Target, segregation and condensation protein B from Spirochaetota: MNEQLDLDAALISAILFLENEPISEEKLAKISGLTLEQTSLALQRICSEFDQPIHGFAPIRREERWIFAPKLAFWDKLKDHYGKRNEMRLSRAAMETLAIIAYSQPITRAEIEAIRGVNVDAMVRLLLEKNLIAEISKRDVPGKPMQYGTTKEFLRCFGLNSIEDLPKLDEVENSRFSRLETPEG

Starting minibinder: SLIKALEEFAKQARERAKKILKRLKEAPSGGGFYEDISKLELAEQAEEFAEVLEEIAKKLKKEEKKKKR

The predicted pose of the binder on its target:
Amino acid sequence: MNEQLDLDAALISAILFLENEPISEEKLAKISGLTLEQTSLALQRICSEFDQPIHGFAPIRREERWIFAPKLAFWDKLKDHYGKRNEMRLSRAAMETLAIIAYSQPITRAEIEAIRGVNVDAMVRLLLEKNLIAEISKRDVPGKPMQYGTTKEFLRCFGLNSIEDLPKLDEVENSRFSRLETPEG
Amino acid sequence: SLIKALEEFAKQARERAKKILKRLKEAPSGGGFYEDISKLELAEQAEEFAEVLEEIAKKLKKEEKKKKR
């Protein structure tokens, strides 16, 4: 009985190895000649085996379909060779700058620097390059400094439908945030 | 308050990360491994963003205590 389950699991795993796309349990049963119950038990046995650390890939079940895939835990080691999307990862400093812009927009570079306490030229350039912020307009004061705000790409990355989905500030608090430099006093 | 707004945004960013991870677990991908990796990285970035927002809120709390003295 346990020996038969192992043979069933071996057959189902061979079918999974040959399949290039997710496959249903019904189709696995049809190809293998097993019942649905036998197929389900075989899949559980395969999952138990491939949980062991010696295995670099495992069966993955999503929406009633199965496929072998590499374990995600190895991605940190593999991404430099097999990865295609390194550009969207922001440093901590860039994230701090982005948060300030999101809540204080429209905001100038000088205002961002006053809040951060450091030069932000590199961070602003990076955020522009990644299309997370954009130049909005020049402020109507001497020097006509450029003002920045967030983009649709920012909304997409953080799961917002619009900038109005940010937690709301009342008008007094919003004005204070935009001018976190020391008030005259 | 601005502090409360930042804390709420951090909560939303963490909820974004949880939603991504839940969908990653539940939905098969036509692109398989590489599409899953892109989603995993997006979730990790959202969690890091939440930490940044919380740190800014902590700084502002300290500044408010300093002013009340």

The binder lays two helices across a site that includes the target's hydrophobic Trp75, Met95, Tyr103, Phe154 and Phe158 and its charged Arg62, Arg89 and Arg92. All structures and binding outcomes here are computed, not measured. Each step mutates the running best, initially the starting binder, and mutations carry forward only where stated.

## Step 1

Does Ser38Asp raise, lower or preserve predicted binding?

Result: It roughly preserves it. Ser38, in the binder's second helix, has no steady partner, and aspartate only grazes target Lys84, apparently too little for its charge to help.

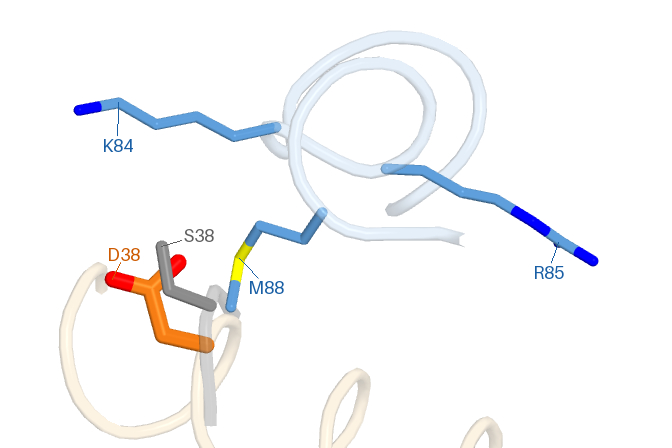
Ser38Asp, with the old side chain gray, the new one orange, and target Lys84, Arg85 and Met88 blue. These views use one predicted model apiece and draw its polar contacts as dashes; the text goes by what most predictions agree on, which may be fewer bonds.

## Step 2

By the best estimate, does Arg16Leu strengthen, weaken or preserve binding?

Result: It weakens predicted binding. Arg16, in the binder's first helix, brushes target residues Arg156 to Gly159. The variant cannot be placed reliably; leucine may be too short to reach them.

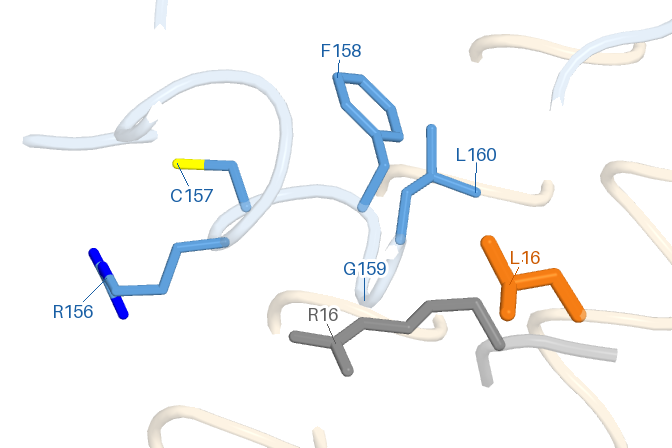
Arg16Leu beside target residues Arg156 to Leu160.

## Step 3

Should Gln45Glu with Val52Tyr and Leu53Ile be considered a gain-of-binding variant?

Result: No, it is predicted to lose binding. In the binder's second helix, Gln45 hydrogen-bonds to the backbone of target Met88 and Leu90, Val52 rests against target Arg92, Met95 and Glu96, and Leu53 skims target Ala99. Added charge or bulk could interfere, but the new contacts are uncertain.

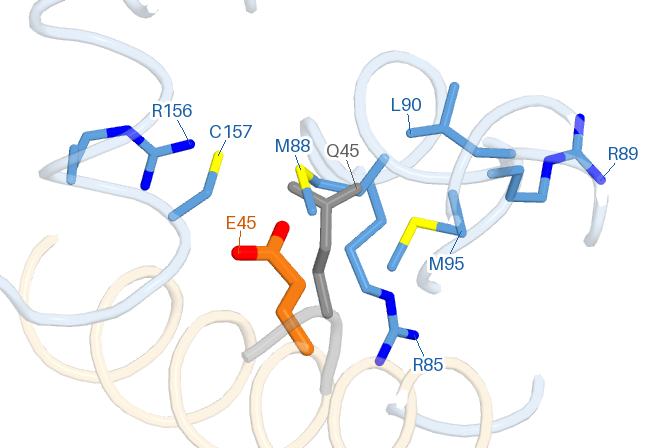
Gln45Glu near target Met88, Leu90 and Met95.

## Step 4

In short, what is the expected effect of Ala27Ser on binding?

Result: Essentially none is expected. This binder loop residue loses a faint contact with target Glu63, and the binder shifts position without net benefit.

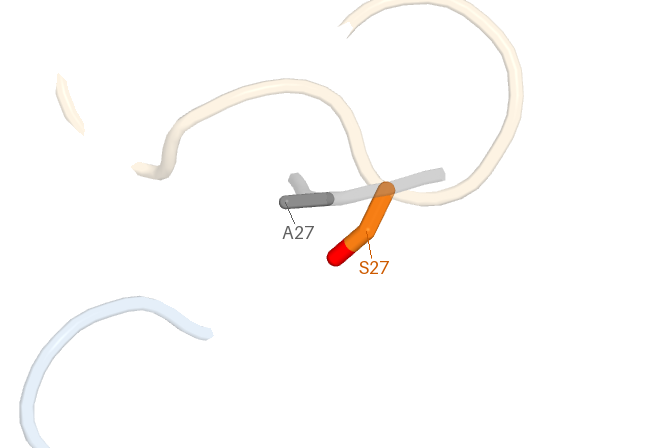
Ala27Ser, with the old binder overlaid on the new pose and no target residue close enough to draw.

## Step 5

Does Asp36Leu raise, lower or preserve predicted binding?

Result: It lowers it. Asp36, in the binder's second helix, forms a salt bridge with target Arg62. Leucine cannot pair with that charge, which may explain why no dependable pose emerges.

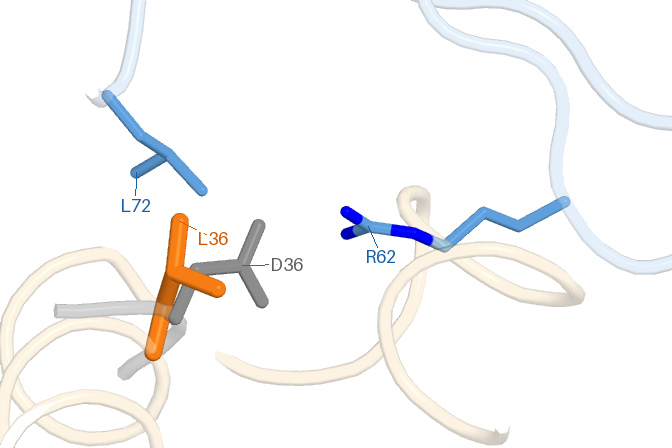
Asp36Leu overlaid on the earlier pose, near target Arg62 and Leu72.

## Step 6

Is Phe49His estimated to strengthen, weaken or preserve binding?

Result: It weakens it, by this prediction. Phe49, in the binder's second helix, nestles among target Met95, Leu98, Ala99, Phe154 and Phe158. Histidine's placement is unresolved, but its smaller, polar ring probably suits this oily pocket poorly.

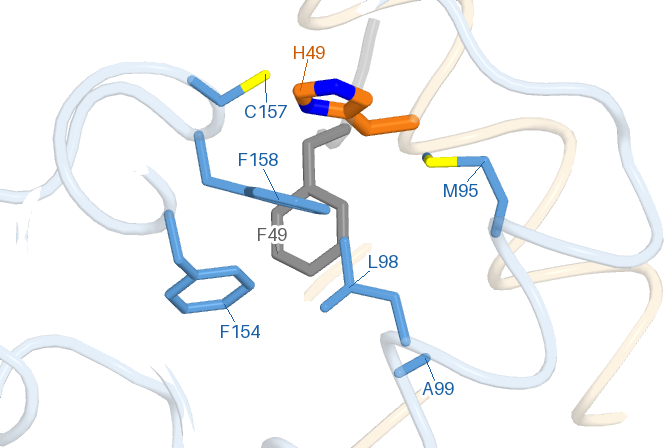
Phe49His among target Met95, Leu98, Phe154 and Phe158.

## Step 7

Do Ser1Pro, Tyr34Phe and Val52Gly make a gain-of-binding variant?

Result: No, predicted binding falls. Binder Ser1 has no steady partner, Tyr34 leans on target Trp75, and Val52 covers target Met95. Glycine removes packing and may loosen the helix, though the variant's pose is uncertain and no mutation is isolated.

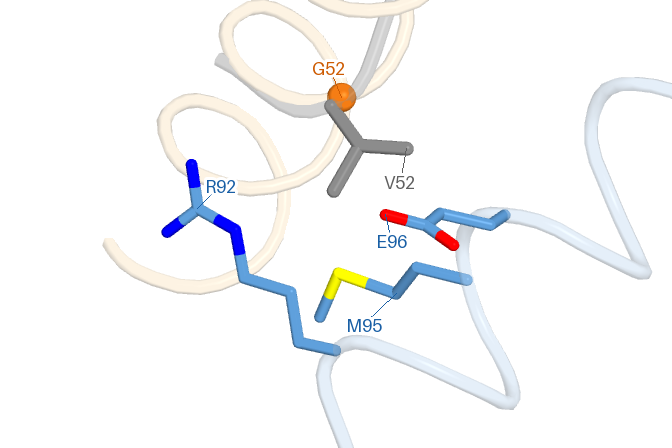
Val52Gly overlaid on the earlier pose, near target Arg92, Met95 and Glu96.

## Step 8

What is the expected effect of combining Ala5Met, Glu26Phe and Glu55Met?

Result: They are expected to diminish binding. Binder Ala5 meets target Leu169, Glu26 makes no lasting contact, and Glu55 pairs with target Arg92. Losing that salt bridge is one possible cause, with no reliable structure to check.

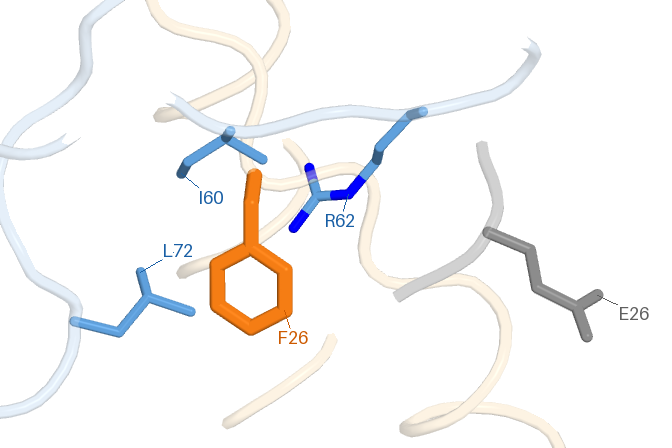
Glu26Phe overlaid on the earlier pose, near target Ile60, Arg62 and Leu72.

## Step 9

Do Arg16Tyr, Ala27Ser and Gln45Leu together raise, lower or preserve predicted binding?

Result: They raise it, and all three enter the running best. Where arginine only brushed the surface, binder Tyr16 hydrogen-bonds to the backbone of target Arg156 and lies against Cys157, Phe158 and Gly159. Binder Leu45 trades glutamine's hydrogen bonds for packing against target Leu90, Cys157 and Phe158, while Ser27 grazes target Arg62.

The binder shifts, and its Glu44 loses a salt bridge to target Arg89. Fuller coverage around target Phe158 plausibly outweighs this. Ala27Ser alone is neutral, but the other two contributions cannot be separated.

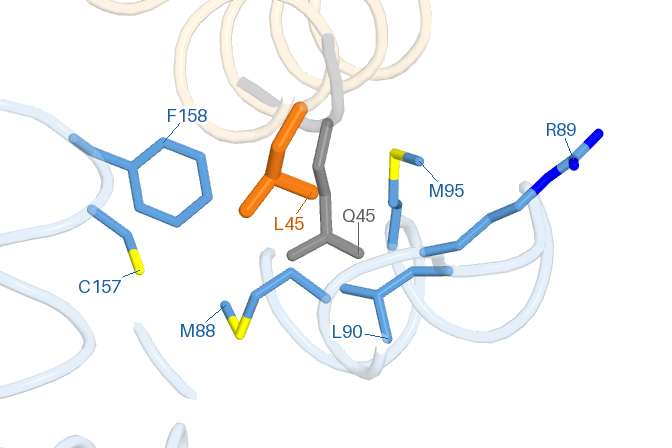
Gln45Leu near target Leu90, Cys157 and Phe158.

## Step 10

By the best estimate, does Leu53Pro strengthen, weaken or preserve binding?

Result: It greatly weakens predicted binding, leaving no trustworthy pose. Binder Leu53 only skims target Ala99, so the likely cause is proline disrupting the second helix.

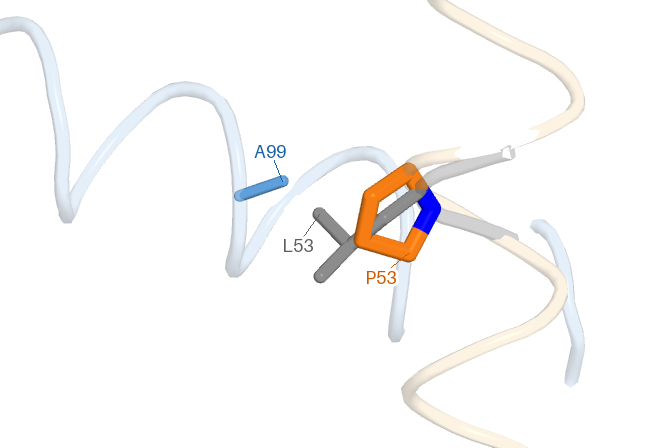
Leu53Pro overlaid on the earlier pose, near target Ala99.

## Step 11

Should Tyr16Asp be considered a gain-of-binding variant?

Result: No, a large loss is predicted. The variant cannot be placed confidently. Short, charged aspartate probably supplies neither the ring's packing against target Cys157 to Gly159 nor its hydrogen bond to target Arg156.

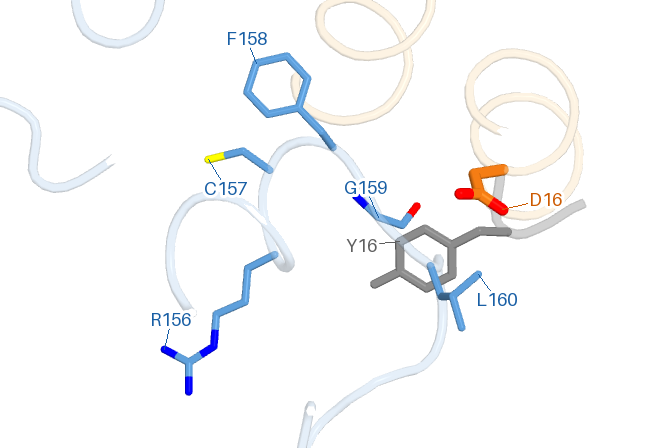
Tyr16Asp beside target residues Arg156 to Leu160.

## Step 12

Briefly, what effect is expected from Tyr16Met, Ser29Gln and Glu55Tyr?

Result: They are expected to diminish binding sharply. The binder gives up its Tyr16 ring, alters a loop contact with target Arg62, and removes a charge paired with target Arg92. Any of these could matter, and the new arrangement is unclear.

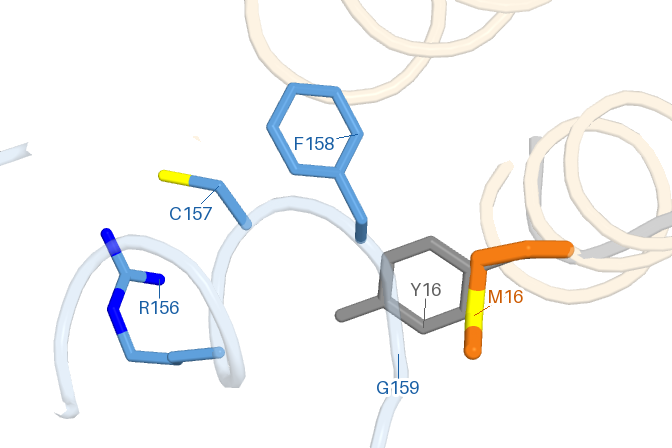
Tyr16Met overlaid on the earlier pose, beside target residues Arg156 to Gly159.

## Step 13

Does Phe9Tyr raise, lower or preserve predicted binding?

Result: It lowers it. Phe9, in the binder's first helix, sits among target Tyr103, Phe154, Phe158, Leu160 and Leu166. Tyrosine's fit is uncertain, but burying a hydroxyl there is probably costly.

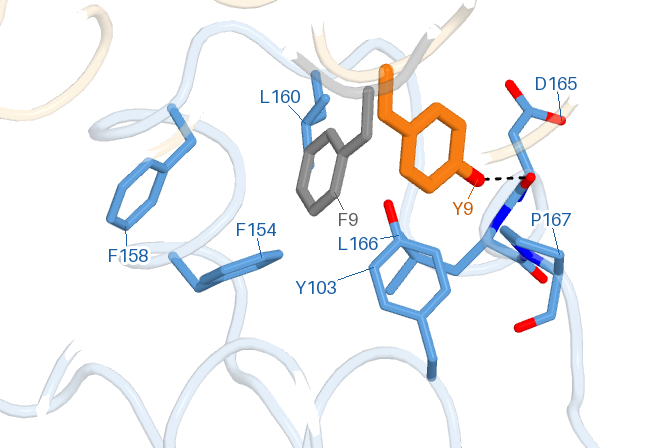
Phe9Tyr among target Tyr103, Phe154, Leu160 and Leu166.

## Step 14

Are Ser1Pro, Ile3Val and Phe33Tyr estimated to strengthen, weaken or preserve binding?

Result: They weaken it, by this prediction. Binder positions 1 and 3 make little or no contact before or after. Binder Tyr33 keeps phenylalanine's contacts with target Ala69 and Pro70 but loses Trp75, and binder Glu51 loses its salt bridge to target Arg92. Either loss may contribute.

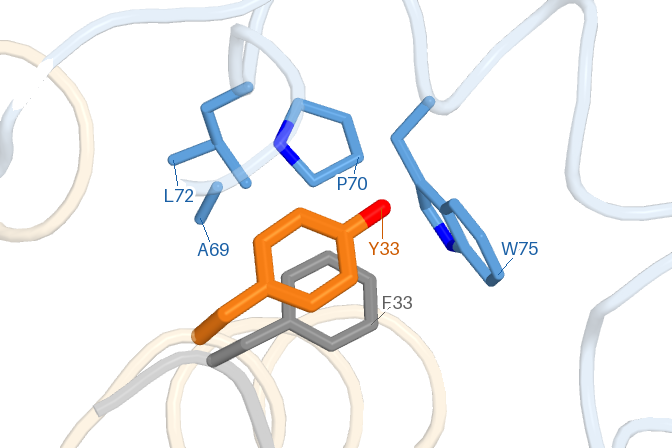
Phe33Tyr near target Ala69, Pro70 and Trp75.

## Step 15

Does Ala13Leu count as a gain-of-binding variant?

Result: Yes, a large gain is predicted, and it joins the running best. In the binder's first helix, alanine makes no steady contact, whereas leucine reaches target Phe158, apparently filling a hydrophobic gap. Binder Tyr16 also gains a hydrogen bond to the backbone of target Cys157.

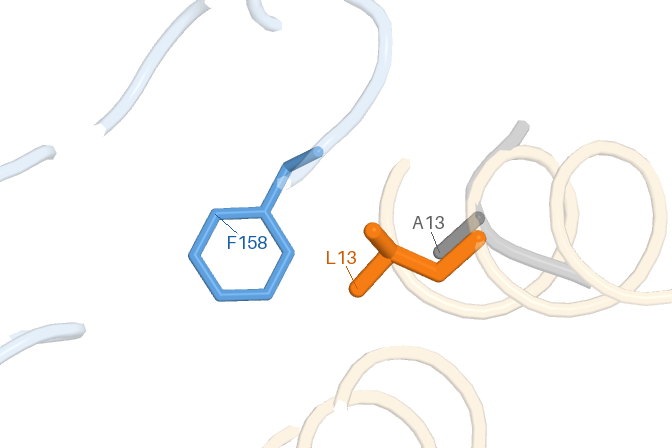
Ala13Leu beside target Phe158.

## Step 16

What is the expected effect of Glu48Arg?

Result: It is expected to diminish binding. Both side chains reach target Met95 from the second helix, and arginine adds a hydrogen bond to the backbone of target Leu90. These contacts do not explain the loss; repulsion from target Arg89 and Arg92 might.

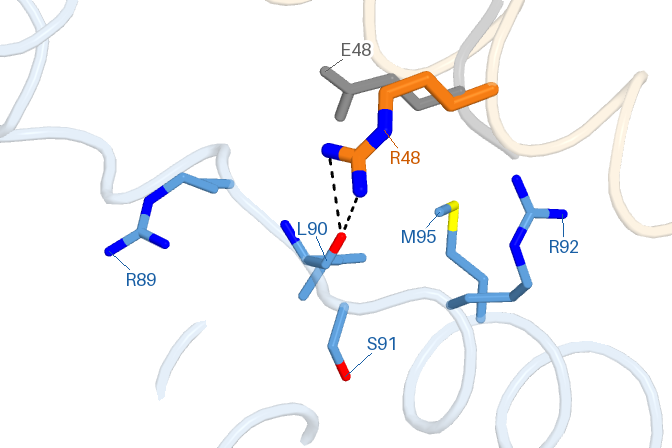
Glu48Arg near target Arg89, Leu90, Arg92 and Met95.

## Step 17

Does Glu41Pro raise, lower or preserve predicted binding?

Result: It lowers it greatly. Binder Glu41 lightly touches target Trp75 and Met88. Proline settles against Met88, but the binder shifts, parting its Phe9 from target Phe154 and its Glu44 from target Lys79. Distortion of the second helix is a likely cause.

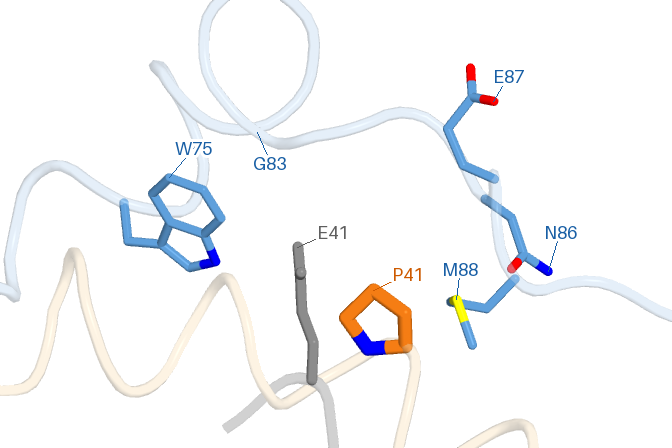
Glu41Pro near target Trp75 and Met88.

## Step 18

By the best estimate, does Glu63Lys strengthen, weaken or preserve binding?

Result: It strengthens predicted binding and joins the running best. Late in the binder's second helix, glutamate only grazes target Leu180. Lysine, a hydrogen-bond donor, engages the backbone of target Arg179, and binder Leu60 now meets target Leu180. Together these may secure this target loop.

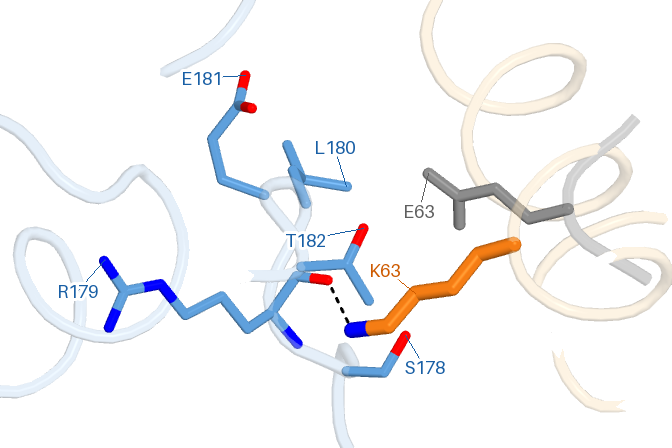
Glu63Lys near target Arg179, Leu180 and Glu181.

## The design and its target

The overall best carries Ala13Leu, Arg16Tyr, Ala27Ser, Gln45Leu and Glu63Lys, and is predicted to bind far better than the start, with a confidently modelled interface.

Its sequence: SLIKALEEFAKQLREYAKKILKRLKESPSGGGFYEDISKLELAELAEEFAEVLEEIAKKLKKKEKKKKR

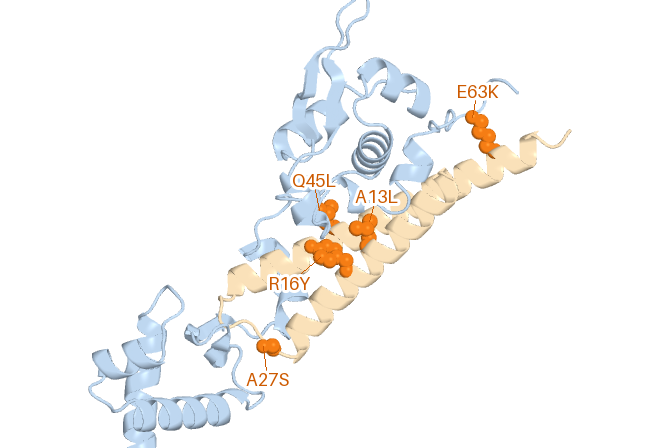
The final complex, with the target pale blue, the binder pale orange and mutated side chains as orange spheres.

The predictions favor hydrophobic coverage around target Phe158: phenylalanine at binder positions 9 and 49, leucine at 13, and tyrosine at 16 alongside leucine at 45. Farther out, they favor keeping binder Phe33 against target Trp75 and binder Val52 against target Met95, though the evidence for both comes from combined mutations.

At the edges, they favor acidic side chains at binder positions 36 and 48, and probably 51 and 55, facing the target's arginines, plus lysine at 63 to reach the target backbone. They argue against polar groups in the phenylalanine pockets, smaller side chains at binder position 16, arginine at 48, and proline within the second helix.